Engineer: The target is a META domain-containing protein from Flavobacteriaceae.

Target sequence: MKNLKLLFTFLILTSTLISCKCFKGKSSETMINLENTSWQLIKTKDRNYVVNEEKPDGISISFADANFSSSDGCNALGGEYKTEGNTIEFGPTRATMRYCDEEYMRKFGYYVPFHSVEKFEIKNNKLYLYESDGKTLLAEYSKK

Starting minibinder sequence: GELTRAEKYARQLAAMFLRNRHSFDRFARKHPEKAARLSGEEMFREFLEANYEFIPAPDEPPLSEEEFRRIRALALRRARREVERRLRQ

Folding the sequences together gives this model.
Amino acid sequence: MKNLKLLFTFLILTSTLISCKCFKGKSSETMINLENTSWQLIKTKDRNYVVNEEKPDGISISFADANFSSSDGCNALGGEYKTEGNTIEFGPTRATMRYCDEEYMRKFGYYVPFHSVEKFEIKNNKLYLYESDGKTLLAEYSKK
Amino acid sequence: GELTRAEKYARQLAAMFLRNRHSFDRFARKHPEKAARLSGEEMFREFLEANYEFIPAPDEPPLSEEEFRRIRALALRRARREVERRLRQ
């Protein structure tokens, strides 16, 4: 009786510990965690990114300290972000107010509608940003 | 050129708004009391204030509050004309 209770207690305790560790460790979905990552723009909904010799560094997005940092080709963009599962919310965007004319923006401007983004996916070293339907692609990036 | 400073920035802000229309529509749906009460320009101001913090660029002259208010009004009018133009095509 005493040994059976100890065996049953050990099985329950072991099962709980294994479940907790397996859940956290196995399903840690590093592809869901954006913090401390950086990505290079491939395309937006409206256009493919075109490498230009005059601006070879391209357009990126970085995630650090619960903030994102990016650019539209003219102005610096940044703000807070948060994720829950496959959902992402970009908070208010801190943006510089530099003027760039239409010809400049046609060549070097790329716009990601961050406040329309509600879902994200990380797959094969790419980051996909979607509208709420999880299907309408707003931006695609490659891992830096 | 011939464009005033306000007109230049209004073109840029209008383009940003047009590309972010889904976000603006969602903002209006999340705030039905505001959407029922406010004019389109007031609603646009509310959207920008809720979703953007504009910071002066160090290499550009700063914009006054009056200039920015005029820029928002011009941007909204420009964006509405562009939406109407696209619907006619």

Analyst: All structures and effects discussed here are computed by a prediction model, not measured.

Engineer: What does Arg11Asn do in the binder's first helix?

Analyst: Predicted affinity falls. Arginine and asparagine both only graze target Glu102, so the contacts explain little, though removing a positive charge near that acid may matter. The starting design remains the reference.

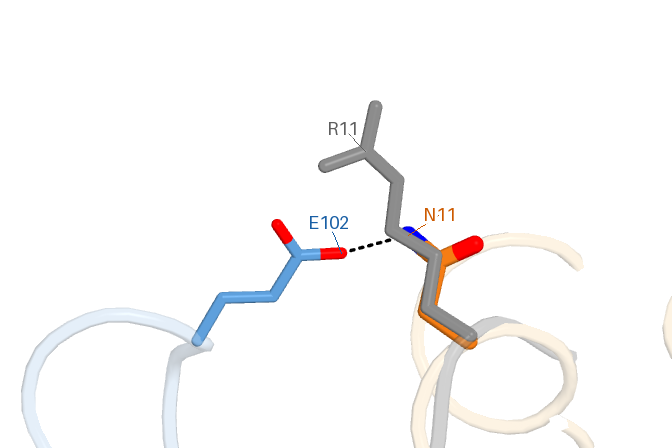
Arg11Asn near target Glu102, with the old binder overlaid on the new pose, the old side chain gray, the new one orange and target residues blue. Each close-up shows one of several predicted models, with close polar atoms joined by dashes; the text follows the consensus of the predictions, so the two can differ.

Engineer: What about His22Ser, further along that helix?

Analyst: It is a predicted gain. Histidine hardly reaches target Ser116 and Glu131, whereas serine hydrogen-bonds to Ser116, so a small hydroxyl seems to suit this polar spot. Binder Leu63 also settles against target Met97. This design becomes the reference.

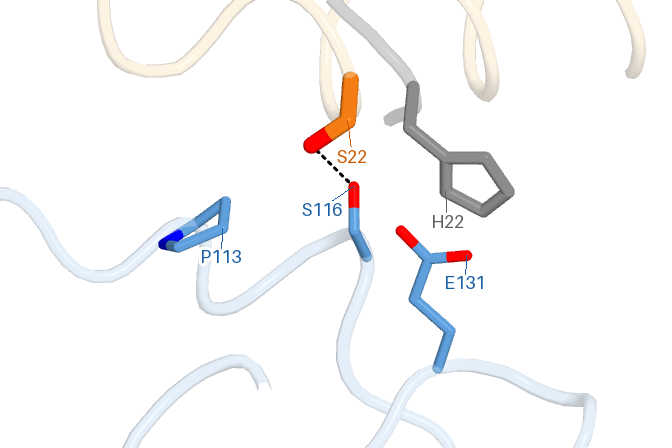
His22Ser with target Pro113, Ser116 and Glu131.

Engineer: How does Lys8Phe + Arg11Ser fare, both in the first helix?

Analyst: It underperforms badly in silico. Phe8 lies against target Tyr99 as lysine does, but Ser11 offers only a hydrogen bond to target Glu102, where the reference's Arg11 now forms a salt bridge. Binder Gln12, Met16 and Leu63 also lose packing on the target. Either mutation could be responsible.

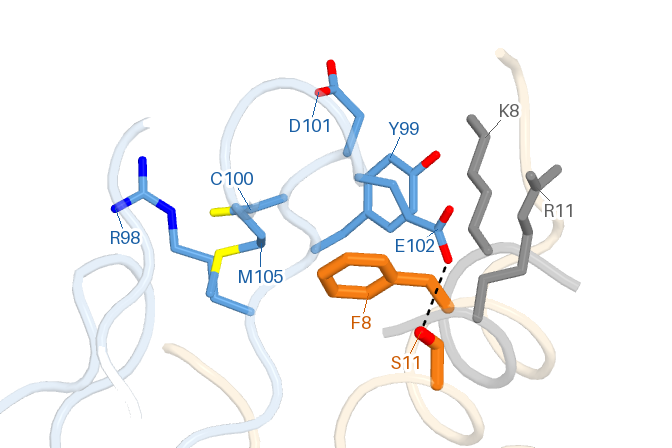
Lys8Phe + Arg11Ser with target Arg98, Tyr99, Cys100 and Glu102.

Engineer: And Arg11Lys?

Analyst: That is expected to hurt. Lysine keeps both the packing and the salt bridge with target Glu102, but binder Arg78 loses its own bridge to that residue. Charge alone appears insufficient, and arginine's reach or broad guanidinium group may matter too.

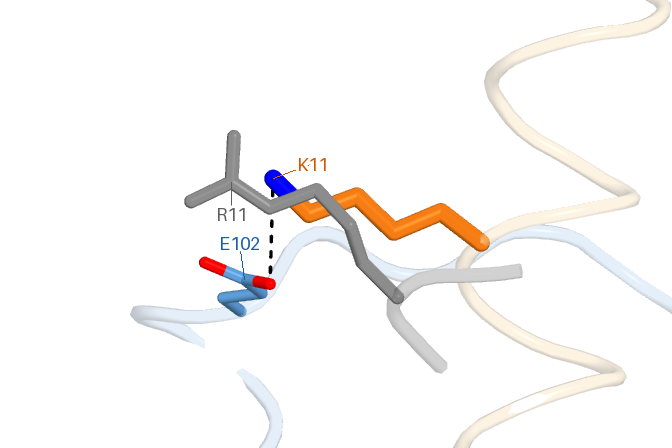
Arg11Lys with target Glu102.

Engineer: What happens with Tyr9Trp + Arg11Pro, in the same helix?

Analyst: The pair is inferior by the score. Trp9 keeps packing on target Met97 and Tyr99 and adds Arg98, but loses tyrosine's hydrogen bond to the Met97 backbone. Pro11 touches target Glu102 without a salt bridge, and proline tends to distort helices. Binder Gln12 and Asp59 also lose polar contacts with target Arg98. The mutations' effects cannot be separated.

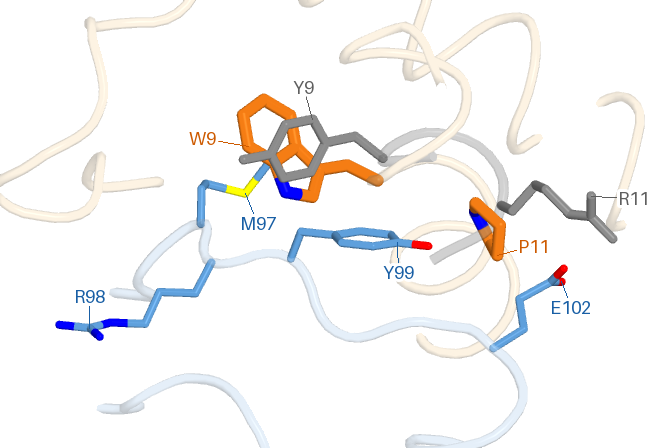
Tyr9Trp + Arg11Pro with target Met97, Arg98, Tyr99 and Glu102.

Engineer: What does Ile55Val do in the binder's strand?

Analyst: Predicted affinity is essentially unchanged. Both residues pair with target Ala95 and Met97 through backbone hydrogen bonds and rest on Thr96. Both are beta-branched and suit a strand, which probably makes them interchangeable here. The reference keeps isoleucine.

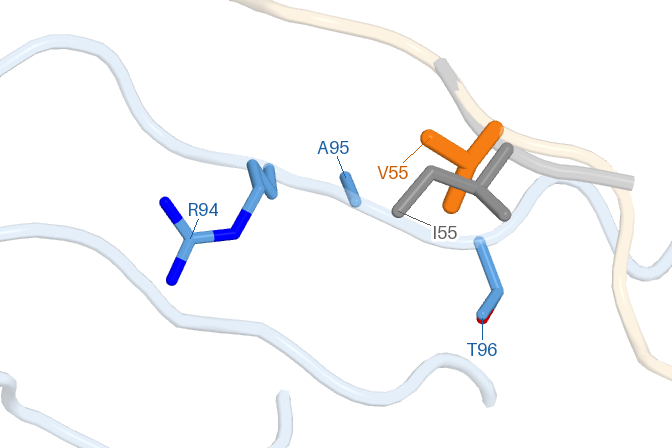
Ile55Val with target Arg94, Ala95 and Thr96.

Engineer: And Asn20Phe, back in the first helix?

Analyst: It comes out about level in silico. Asparagine packs on target Pro113, while the ring also reaches Tyr111, Val112 and His115. However, binder Met16 leaves target Tyr111, and binder Ser22 and Ser23 lose hydrogen bonds to target Ser116. Gains and losses may cancel, and Asn20 stays.

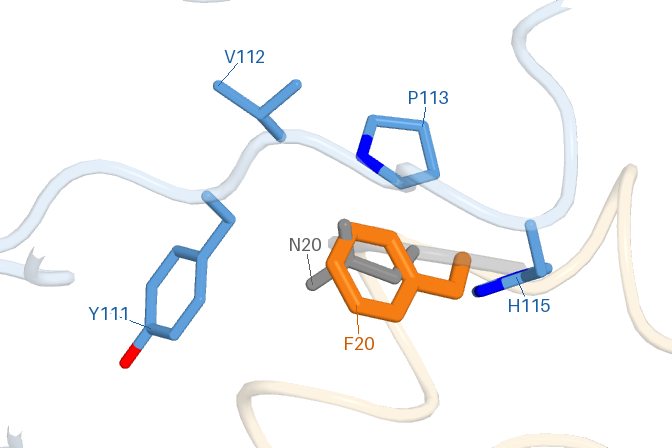
Asn20Phe with target Tyr111, Val112, Pro113 and His115.

Engineer: How about Ile55Phe?

Analyst: Predicted affinity rises. The backbone pairing holds, while the side chain's packing moves from target Thr96 to Arg94. An aromatic face is plausibly a good partner for arginine's long chain and flat, charged tip. Binder Arg26 also gains a salt bridge with target Glu89. The reference now carries His22Ser + Ile55Phe.

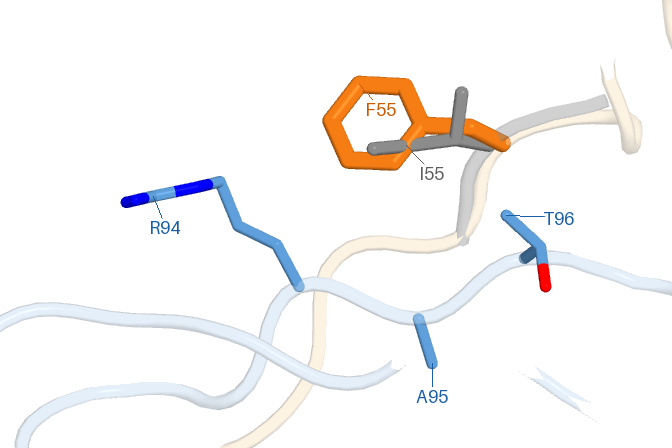
Ile55Phe with target Arg94, Ala95 and Thr96.

Engineer: What about Asp59Ser + Leu63Phe, in the loop after the strand?

Analyst: That is a large predicted loss. Aspartate forms a salt bridge with target Arg98, whereas serine makes no lasting contact. Phe63 packs on target Met97 just as leucine does, and binder Arg26 loses target Glu89. The missing charge or the added bulk could be the cause.

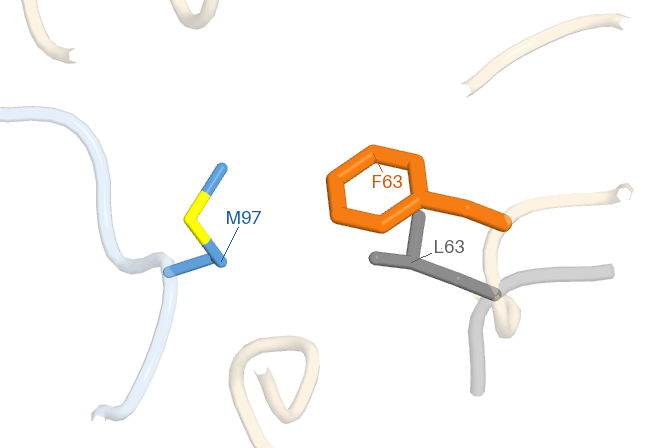
Leu63Phe with target Met97.

Engineer: What comes of Met16Phe + Arg19Gly in the first helix?

Analyst: This design outperforms the reference in silico. Phe16 takes over methionine's packing on target Tyr111, while Gly19 largely gives up arginine's contact there. Binder Arg21 gains a salt bridge with target Asp46, and binder Ser23 hydrogen-bonds to the backbone of target Pro113 and His115, although it loses bonding to Ser116 and the Glu89 bridge disappears. Pairing aromatic rings while removing a bulky neighbor may seat the helix better, but neither mutation can be credited alone. Both join the reference.

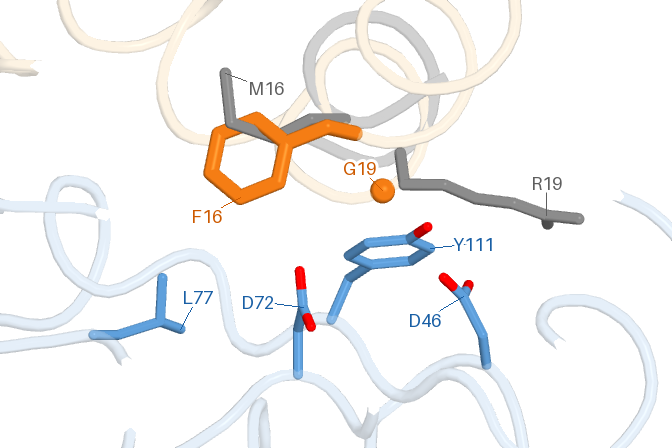
Met16Phe + Arg19Gly with target Asp46, Asp72, Leu77 and Tyr111.

Engineer: And Tyr52Gln + Asp59Gln, in the strand and the following loop?

Analyst: Predicted affinity falls sharply. In the reference, Tyr52 packs on target Thr93 and His115, and Asp59 pairs with target Arg98. The model cannot place the mutated binder reliably, so its new contacts are unknown.

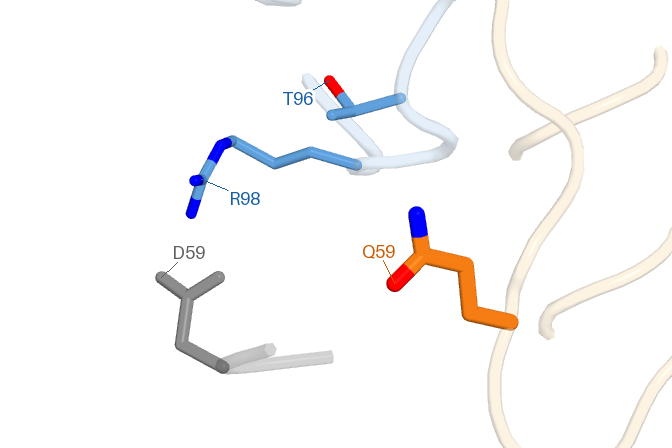
Asp59Gln, overlaid on the earlier design's pose, with target Thr96 and Arg98.

Engineer: What does Tyr52Gln do alone?

Analyst: It is far inferior by the score, even with Asp59 intact. Glutamine still touches target Thr93 but loses His115. Binder Tyr9, Gln12 and Phe16 also lose contacts with target Tyr99, Cys100 and Tyr111, respectively. This suggests that the ring at 52 helps position the whole binder.

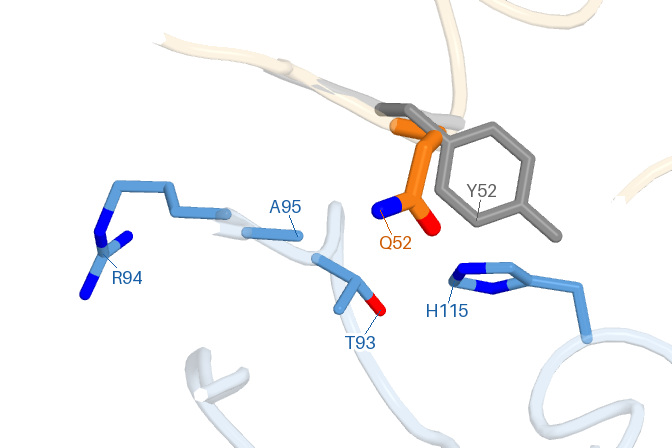
Tyr52Gln with target Thr93, Arg94, Ala95 and His115.

Engineer: And Lys8Phe by itself?

Analyst: It is expected to hurt. The ring packs on target Tyr99 as lysine does, but binder Tyr9 loses that residue. Binder Gln12 gains some packing while losing its hydrogen bonds to the backbone of target Arg98 and Cys100. A rigid ring seems to disturb an arrangement that flexible lysine accommodates.

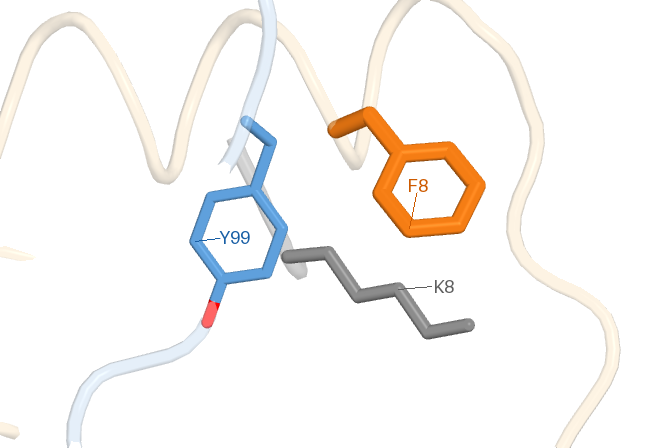
Lys8Phe with target Tyr99.

Engineer: How does Ala15Glu + Asp59Phe compare, in the first helix and the loop?

Analyst: It underperforms in silico. Glu15, like alanine, only brushes target Tyr111. Phe59 gives up the salt bridge with target Arg98 and finds no stable replacement. Binder Arg21 and Arg78 lose their bridges to target Asp46 and Glu102 too. Lost charge pairing may explain the result, but neither mutation is isolated.

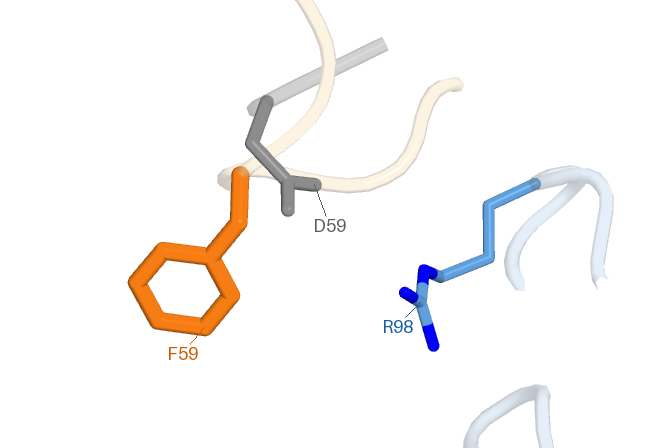
Asp59Phe with target Arg98.

Engineer: What about Ala15Gly + Glu60Ala, in those same regions?

Analyst: There is no clear predicted change. Position 15 stays at the fringe of target Tyr111, and Ala60 lacks glutamate's packing on target Arg98. The salt bridges from binder Asp59 and Arg21 disappear, while binder Tyr9 and Ser23 gain hydrogen bonds to the target's Met97 backbone and Ser116. Those bridges therefore look replaceable. Neither mutation is kept.

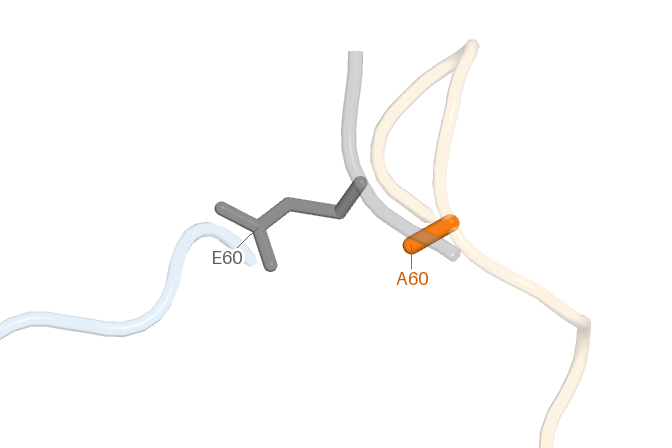
Glu60Ala, with the old binder overlaid on the new pose and no target residue close enough to draw.

Engineer: And Ala50Asp + Asn51Val, in the helix just before the strand?

Analyst: Together they give a predicted loss. Position 50 scarcely meets target Pro92 either way. Val51 keeps the backbone pairing with target Thr93 and the packing on His115, but loses the hydrogen bond from its backbone to His115. Binder Arg21 also loses target Asp46. Branched valine may fit this helix end poorly, though the added acid could also contribute.

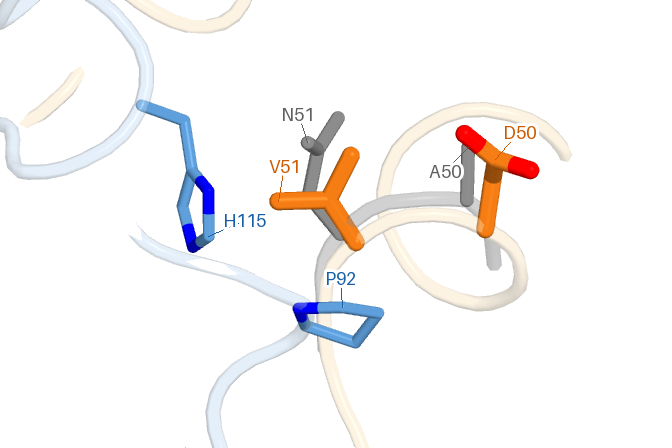
Ala50Asp + Asn51Val with target Pro92 and His115.

Engineer: What does Glu60Arg do in the loop?

Analyst: Predicted affinity drops. Glutamate lies against target Arg98, whereas arginine makes no persistent target contact, and binder Arg21 again loses target Asp46. Since alanine is tolerated here alongside Ala15Gly, repulsion from Arg98 is a likelier explanation than lost packing alone.

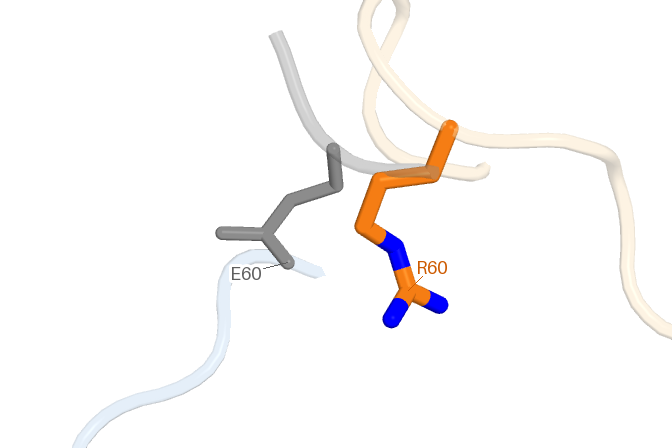
Glu60Arg, with the old binder overlaid on the new pose and no target residue close enough to draw.

Engineer: How does Lys8Tyr fare?

Analyst: It is expected to hurt substantially. Tyrosine keeps the packing on target Tyr99 and adds a hydrogen bond to Asn75. Yet binder Tyr9 and Gln12 both lose their packing on Tyr99, and Gln12 loses its bond to the target's Arg98 backbone. As with phenylalanine, a ring here seems to displace its neighbors.

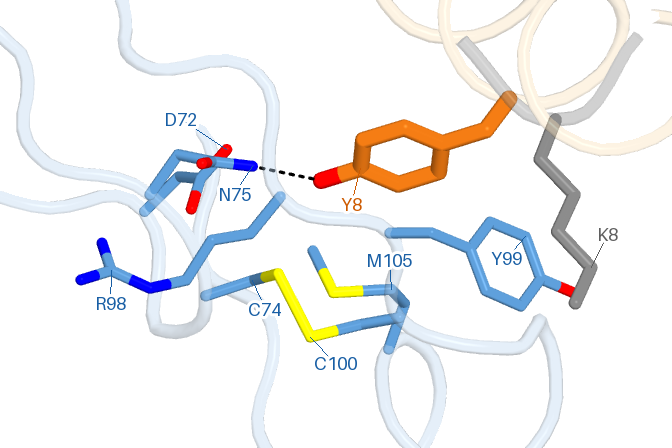
Lys8Tyr, with the old binder overlaid on the new pose, near target Asn75, Arg98, Tyr99 and Cys100.

Engineer: Which design is best overall?

Analyst: The one carrying Met16Phe + Arg19Gly + His22Ser + Ile55Phe. It is far superior to the starting design by the score, and its interface is predicted with confidence.

Final sequence: GELTRAEKYARQLAAFFLGNRSSFDRFARKHPEKAARLSGEEMFREFLEANYEFFPAPDEPPLSEEEFRRIRALALRRARREVERRLRQ

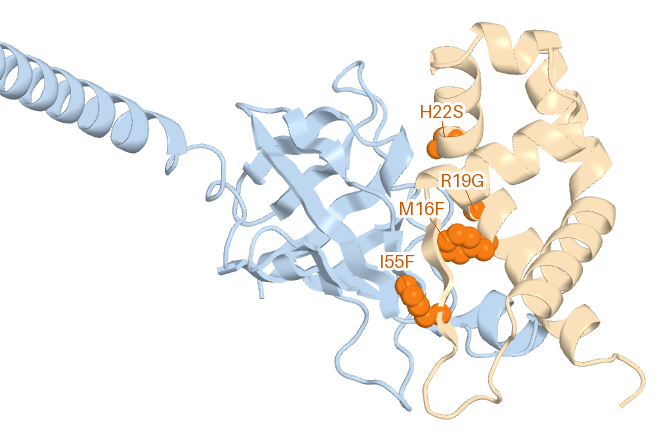
The final complex, with the target pale blue, the binder pale orange and side chains that differ from the start as orange spheres.

Engineer: What does this target want from a binder?

Analyst: The predictions favor a binder whose residues 51 to 57 pair, backbone to backbone, with the target strand from Thr93 to Met97. That stretch does best with aromatic side chains: Tyr52 against target Thr93 and His115, and Phe55 against target Arg94. Binder Tyr9, Phe54 and Leu63 pack around target Met97.

Along the first helix, they favor flexible Lys8 beside target Tyr99, Arg11 facing target Glu102, and Gln12 bonding to the backbone of target Arg98 and Cys100. Phe16 combined with Gly19 suits target Tyr111, and a small hydroxyl at 22 suits target Ser116. Binder Ser23 and Arg26 extend the polar contacts to target His115 and Glu118. An acid at 59 complements target Arg98, though its separate contribution is uncertain.

They disfavor rings at 8, replacing Arg11 even with lysine, swapping the ring at 52 for glutamine, and a positive charge at 60. Extra contacts bring no predicted benefit at 8 or 20, where they come at the expense of neighboring ones.